Interviewer: What is the target, and where does the binder sit?

Designer: It is 7,8-dihydroneopterin aldolase from Bacteroidota, an enzyme of folate synthesis. The site combines a short helix bearing glutamates and isoleucines, neighbouring strands and a long loop. Every structure and outcome here is a computed view of the interface, not a laboratory measurement.

Interviewer: The target sequence is: MTTITIEGMEFYAPIGHFEEEQIIGTYFEVDLSFEVHTDNAEISDNLNDTVDYSRVYRIIKSIMTEKCNLLEHVCHKILTTITKEFNEIQSAKVKVSKLNPAMGGKINRVSVEKLFHI

The starting minibinder, 93 residues long, is: HHHHHHHHQQNYYQYQQQYRNFMTRARMFQLLLELYRDSDDPAEKRKLYQVARKFVQRWYRNLLEEAEEDDSPQMQFYLQQVEEWMEELEELQ

The two are predicted to dock like this:
């Protein structure tokens, strides 16, 4: 069982409850980790024997371009899509962070973290 | 000179965060105004005007709340600038 982590994925995206956030866009960071069995890839040194994390990134990038109100829904879409596309994933954790949110107070970021496990 | 060193690190971090927050919101407001000015569709212009108005009013309320505990010249500058932008927006009606 191997943990693969993709951290610090940055996006400028039309996600948020406020209308200006969807019209102009705001800045986000996505962190994803997941557990898979990599026994074949460890022996073969073959990219086809492991989860292609470049393909994982492209899926997340596509999801982030969709207008959406809630970070919770973004997390749901990411986990649902990734686990559907890669059925070898045993567990996953995603964190979506909105940077410098327009919500008042002295807040650098707001994050939602969601877990999936079989 | 500007050496109040026992508070320098805390004030420096707070100043930088306030500045970044102000500049981010100022950029967003100016982009909304640019979209408003560039639109030829009256319905779109009305929508952009209302979005900009709600945004800047929310921003001003948040700054006033922060100013209850921060009387710095920087905070007063931010308040004055946002007040001027609110007035400019009203003149576009």
């Amino acid at each position: 069982m191997t943990t693969i982590t993709i951290e610090g994925m940055e996006f400028y995206a039309p996600i948020g409850h406020f209308e200006e956030e969807q019209i102009i866009g705001t800045y986000f960071e996505v962190d994803l980790s997941f557990e898979v069995h990599t026994d074949n890839a460890e022996i073969s040194d073959n990219l086809n024997d492991t989860v292609d994390y470049s393909r994982v990134y492209r899926i997340i990038k596509s999801i982030m371009t969709e207008k959406c109100n809630l970070l919770e829904h973004v997390c749901h879409k990411i986990l649902t899509t990734i686990t559907k596309e890669f059925n070898e994933i045993q567990s996953a954790k995603v964190k979506v962070s909105k940077l410098n949110p327009a919500m008042g107070g002295k807040i650098n970021r707001v994050s939602v973290e969601k877990l999936f496990h079989i | 000179h500007h050496h109040h060193h026992h508070h320098h690190q805390q004030n420096y971090y707070q100043y930088q965060q306030q500045y970044r927050n102000f500049m981010t919101r100022a950029r967003m407001f100016q982009l909304l105004l640019e979209l408003y000015r560039d639109s030829d569709d009256p319905a779109e212009k009305r929508k952009l005007y209302q979005v900009a108005r709600k945004f800047v009013q929310r921003w001003y309320r948040n700054l006033l709340e922060e100013a209850e505990e921060d009387d710095s010249p920087q905070m007063q500058f931010y308040l004055q600038q946002v007040e001027e932008w609110m007035e400019e927006l009203e003149e576009l009606q």

In the binder's first helix, Asn21 grazes target Asn100, while Arg25 hydrogen-bonds to the backbone of target Pro101 and rests against Ala102. How would p.Asn21Leu with p.Arg25Ser fare?

Designer: Likely worse than the start, which remains the incumbent, our best so far. Leu21 reaches target Lys106, but Ser25 only brushes Ala102. Losing arginine's backbone bond may be the cost, though the two replacements aren't separated.

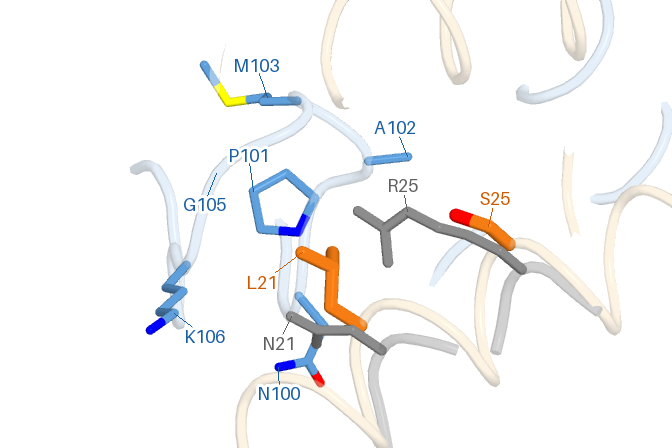
Replacements p.Asn21Leu and p.Arg25Ser near target Asn100, Pro101, Ala102 and Lys106, with old side chains gray, new ones orange and target residues blue. Only one of the repeated predictions is pictured each time, with dashes for its possible hydrogen bonds; the discussion ignores those that don't recur across predictions.

Interviewer: Binder Leu31 lies against target Ile24. Where does p.Leu31Gly land?

Designer: Above the incumbent in the predictions, so it is carried forward. Gly31 hardly reaches Ile24. Binder Asn21 gains contact with target Asn100 and binder Met28 with target Glu21, while binder Leu32 leaves target Glu20. Removing bulk may let the helix settle differently.

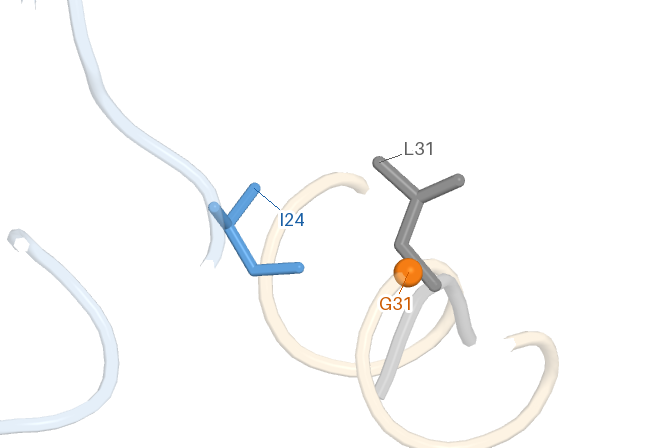
Replacement p.Leu31Gly beside target Ile24.

Interviewer: Binder Met28 now touches target Glu21, Ile24 and Thr26, and Phe55, in the binder's second helix, touches target Glu20. Should I expect p.Met28Ile with p.Phe55His to boost binding?

Designer: Yes, a boost is predicted, and both are kept. Ile28 fits against target Glu20 and Ile24, while His55 retains the Glu20 contact and adds a hydrogen bond. Binder Gln17 and Thr24 also gain bonds to the target loop. Histidine can donate a hydrogen bond to a carboxylate, as phenylalanine cannot, but either replacement could be responsible.

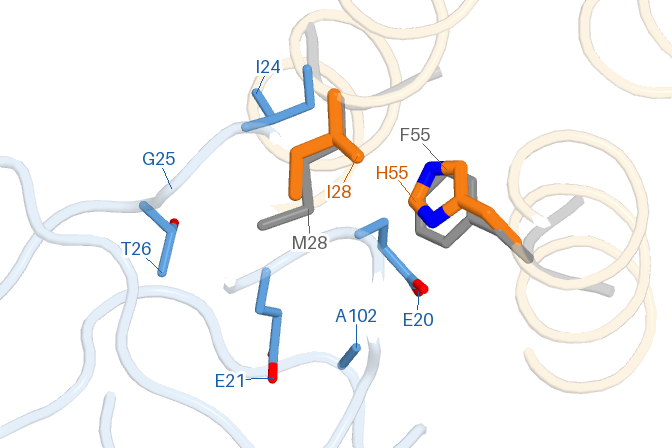
Replacements p.Met28Ile and p.Phe55His near target Glu20, Glu21, Ile24 and Thr26.

Interviewer: With His55 bonded to target Glu20, how is binding affected by p.His55Tyr?

Designer: Very negatively, as modelled. Tyrosine still touches Glu20 but makes no hydrogen bond, and binder Gln17 and Arg25 lose bonds to the target loop's backbone. The longer side chain probably puts its donor out of position.

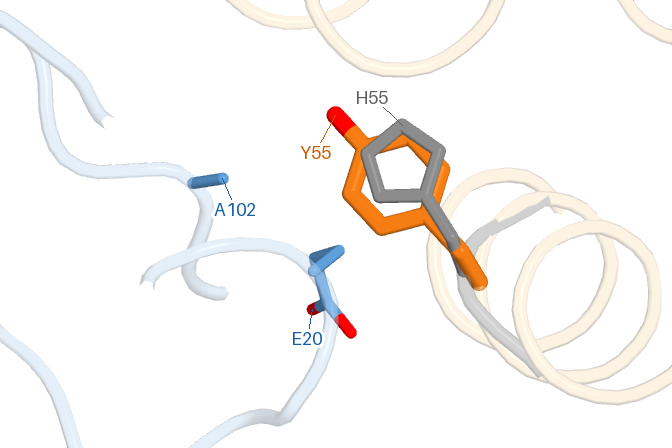
Replacement p.His55Tyr with target Glu20 and Ala102.

Interviewer: And p.His55Lys, replacing that same partner of Glu20: gain, loss or wash?

Designer: A large predicted loss. No reliable binding arrangement emerges, so I can't describe contacts. Positive charge alone seems to be no substitute for histidine's shape and bonding geometry. His55 stays.

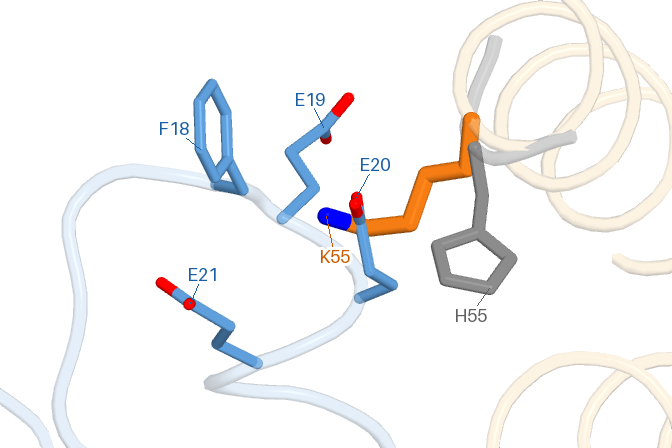
Variant p.His55Lys laid onto the earlier design's pose, near target Phe18, Glu19, Glu20 and Glu21.

Interviewer: Binder Arg58 leans on target Phe18 and forms a salt bridge with Glu20. Were the binder to carry p.Arg58Phe, how would it fare?

Designer: Likely on par with the incumbent, which stays. Phe58 keeps the Phe18 contact without the salt bridge, and contacts along the target loop reshuffle. The bridge may be dispensable, or the aromatic contact may compensate.

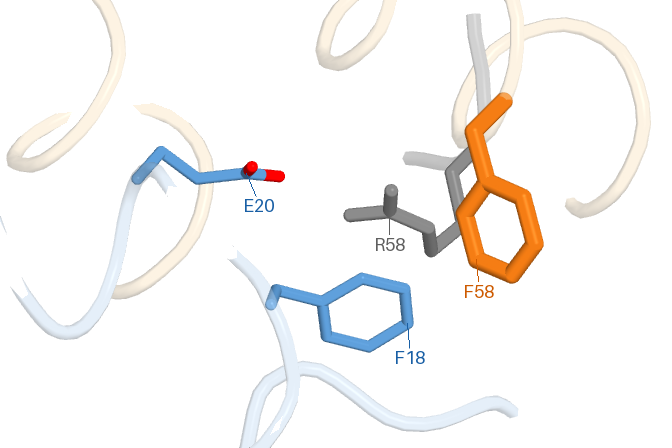
Replacement p.Arg58Phe beside target Phe18 and Glu20.

Interviewer: Binder Thr24 sits against target Asn100 and hydrogen-bonds to it. Where does p.Thr24Tyr land?

Designer: Far below the incumbent, by prediction. Tyr24 meets target Thr26 instead, and binder Gln17 and Arg25 lose hydrogen bonds to the loop. The ring is probably too large for threonine's place.

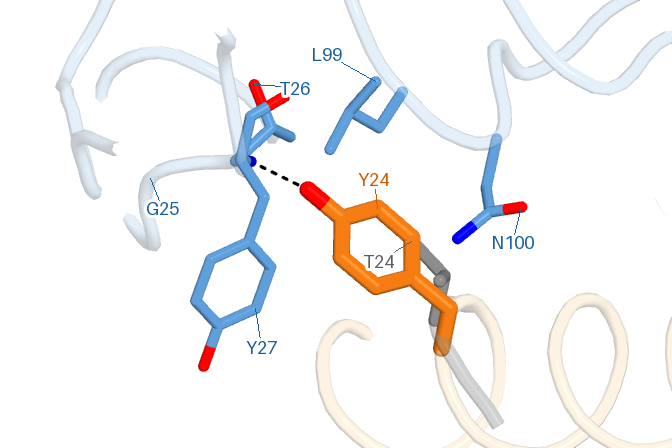
Replacement p.Thr24Tyr near target Thr26, Tyr27 and Asn100.

Interviewer: Take Thr24 again, along with binder Val51, which nestles among target Glu19, Glu20 and Ile23. Should p.Thr24Ser with p.Val51Lys improve binding?

Designer: No, expect a steep decline. Ser24 bonds to the backbone of target Asn100. Lys51 forms a salt bridge with Glu19 and touches Ile23, but leaves Glu20, which also loses its bond to binder His55. The new charge pair apparently can't offset the disturbed fit.

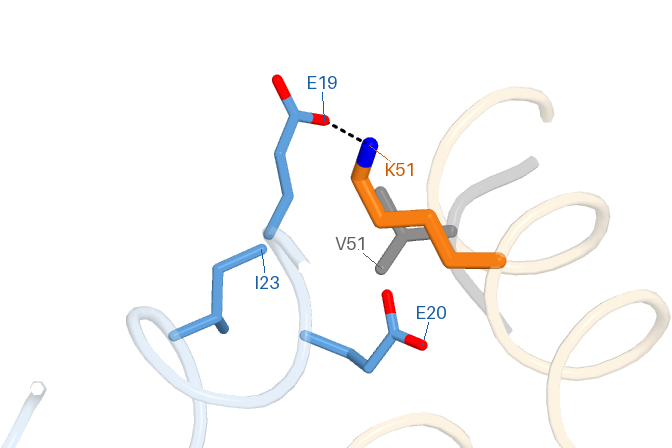
Replacement p.Val51Lys, from the paired variant, near target Glu19, Glu20 and Ile23.

Interviewer: What about p.Val51Lys alone, among those same target residues: gain, loss or wash?

Designer: A large computed loss, with no dependable pose, which also casts doubt on that salt bridge. Lysine is damaging without the serine. Despite the nearby acids, this spot seems to suit a compact, nonpolar side chain.

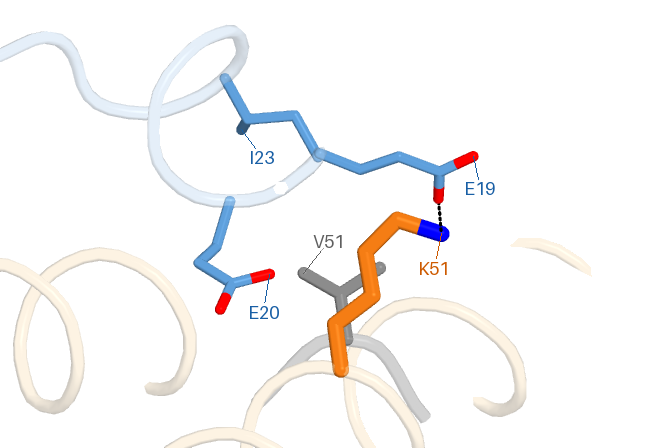
Replacement p.Val51Lys alone, near target Glu19, Glu20 and Ile23.

Interviewer: In the incumbent, Leu32 contacts target Glu20 and Ile24, and binder Lys47 pairs with target Glu19. How is binding affected by p.Leu32Phe with p.Lys47Arg?

Designer: It is predicted to suffer badly. Arg47 keeps the salt bridge and Phe32 adds target Ile23, yet binder Arg27 loses its bond to target Thr26, and binder Glu66 loses target Gly105. Extra bulk might shift the binder, but I can't blame either replacement alone.

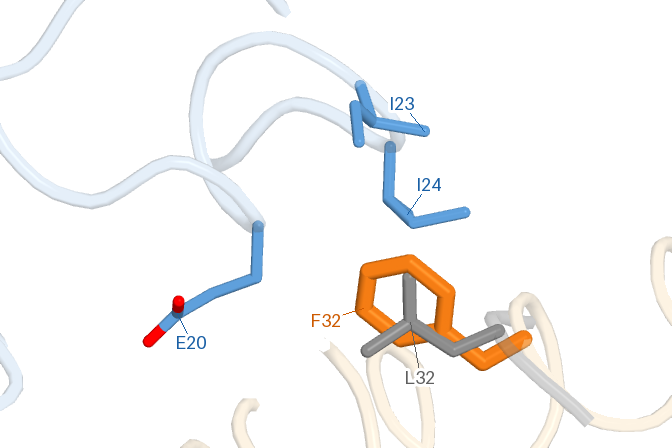
Replacement p.Leu32Phe beside target Glu20, Ile23 and Ile24.

Interviewer: Binder Arg27 hydrogen-bonds to target Tyr12, Thr26 and the Gly25 backbone, and lies against Tyr27. Val51 still meets target Glu19, Glu20 and Ile23. How would p.Arg27Ile with p.Val51Tyr fare?

Designer: Likely far worse. Ile27 merely skims target Tyr12 and Ile24, and Tyr51 keeps Glu19 and Ile23 but loses Glu20. Both the missing hydrogen bonds and crowding at position 51 could contribute.

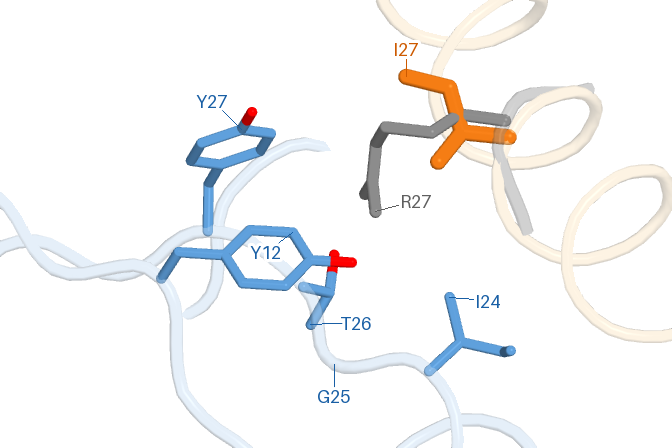
Replacement p.Arg27Ile near target Tyr12, Gly25, Thr26 and Tyr27.

Interviewer: Binder Asn21 now bonds to the backbone of target Pro101, and Leu32 covers target Glu20 and Ile24. Where does p.Asn21Leu with p.Leu32Val land?

Designer: Below the incumbent, as computed. Leu21 touches target Asn100, Lys106 and Ile107, but its side chain cannot hydrogen-bond, and Val32 retains only Ile24. Both variants containing Leu21 decline, suggesting that the loop prefers a polar partner, though neither isolates it.

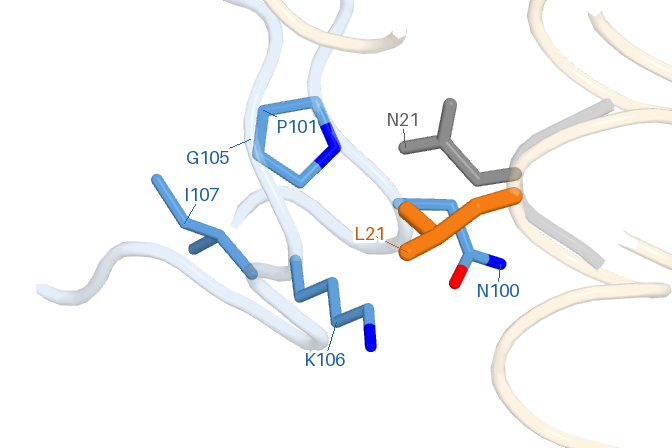
Replacement p.Asn21Leu among target Asn100, Pro101, Lys106 and Ile107.

Interviewer: Binder Arg20 hydrogen-bonds to target Asn108. Should I expect a boost from p.Arg20Ala?

Designer: No, expect no change, so Arg20 stays. Ala20 just grazes target Asn100, and binder Gln17 also loses its bond to Asn108. Those bonds apparently add little, perhaps because water can satisfy the same groups.

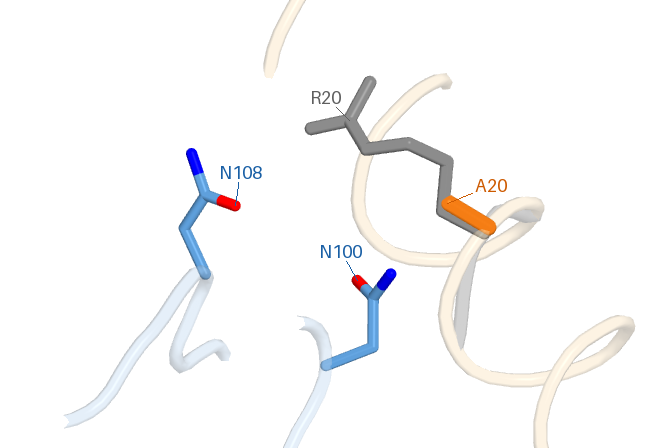
Replacement p.Arg20Ala near target Asn100 and Asn108.

Interviewer: Trp59, in the binder's second helix, has no consistent contact with the target. How does p.Trp59Gln affect binding?

Designer: Positively, in the prediction, making this the new incumbent. Gln59 hydrogen-bonds to the backbone of target Ala102. Binder Gln17 trades its bond to target Lys106 for bonds to Asn100 and Ile107, while binder Thr24 gives up its earlier contacts with Asn100. A flexible amide plausibly suits the loop's backbone better than a bulky ring.

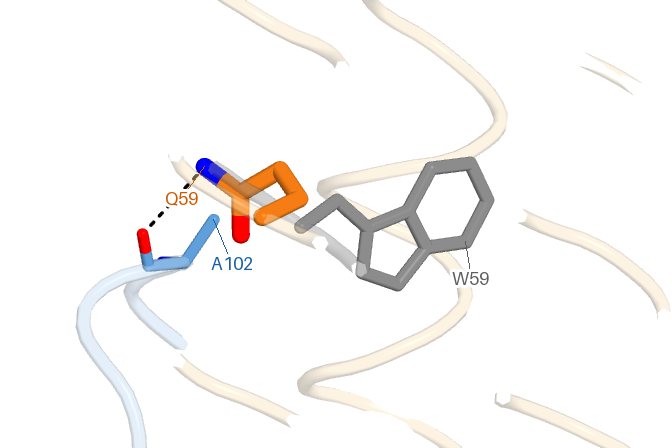
Replacement p.Trp59Gln beside target Ala102.

Interviewer: So Gln17 bonds to target Asn100, Asn108 and the Ile107 backbone, and lies along Lys106. A quick check on p.Gln17Ile: gain, loss or wash?

Designer: A predicted wash, and the incumbent holds. Ile17 makes none of those bonds but stays against Lys106 and Ile107. Nonpolar contact may serve about as well here.

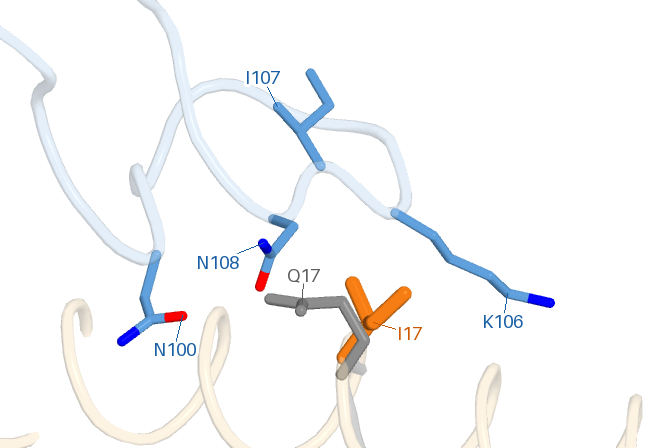
Replacement p.Gln17Ile among target Asn100, Lys106, Ile107 and Asn108.

Interviewer: Binder Arg20 now rests on target Asn100. How would p.Arg20Lys fare?

Designer: Likely on par, and it isn't adopted. Lysine makes the same contact. Together with the alanine variant, that suggests a tolerant position.

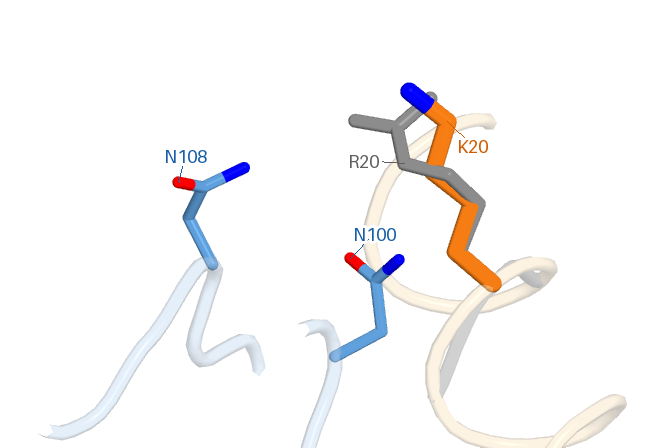
Replacement p.Arg20Lys near target Asn100 and Asn108.

Interviewer: Gln17 has its bonds to the loop, while Arg27 bonds to target Tyr12 and Thr26 and touches Tyr27. Where does p.Gln17Thr with p.Arg27Ile land?

Designer: Below the incumbent, as modelled. Thr17 touches target Lys106 and Ile107, while Ile27 scarcely reaches target Tyr12, Ile24 and Tyr27. Since position 17 tolerates isoleucine with similar contacts, losing Arg27 is the likelier cause, though that remains an inference.

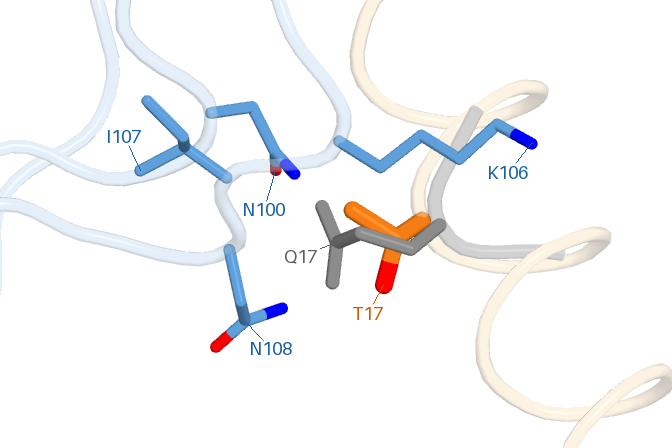
Replacement p.Gln17Thr among target Asn100, Lys106, Ile107 and Asn108.

Interviewer: Which design is best overall?

Designer: The one carrying p.Met28Ile, p.Leu31Gly, p.Phe55His and p.Trp59Gln. It is predicted to be far better than the start, with a confidently modelled interface. Its sequence is: HHHHHHHHQQNYYQYQQQYRNFMTRARIFQGLLELYRDSDDPAEKRKLYQVARKHVQRQYRNLLEEAEEDDSPQMQFYLQQVEEWMEELEELQ

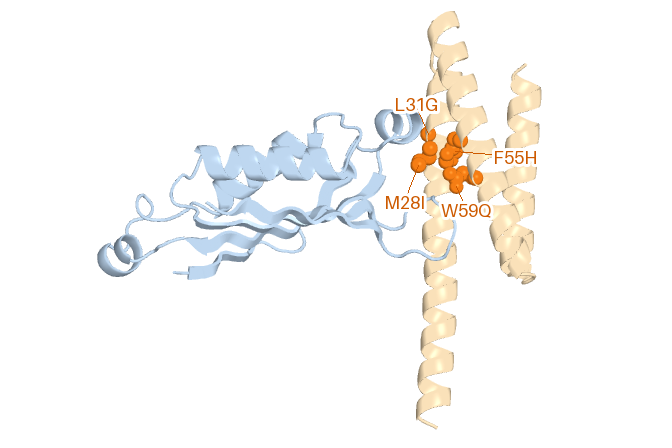
The final complex, with the target pale blue, the binder pale orange and side chains that differ from the start as orange spheres.

Interviewer: What does this target want from a binder?

Designer: Against the target helix, the predictions favor modestly sized nonpolar side chains, binder Ile28, Leu32 and Val51, with glycine preferred over leucine at 31. They favor binder His55 as a hydrogen-bond partner for target Glu20, while binder Lys47 pairs with target Glu19.

Along the target's strands and loop, they favor well-placed polar groups on the binder: Arg27 reaching the strands, and Gln59 and a small Thr24 meeting the loop backbone. Binder Asn21 and Arg25 also look worth keeping, though their evidence, like that for Arg27, Ile28 and Leu32, comes from paired replacements. Binder positions 17, 20 and 58 allow some latitude.

They argue against tyrosine at binder position 24, tyrosine or lysine at 55, and lysine, possibly also tyrosine, at 51. Near this target's glutamates, they favor a close fit over added positive charge.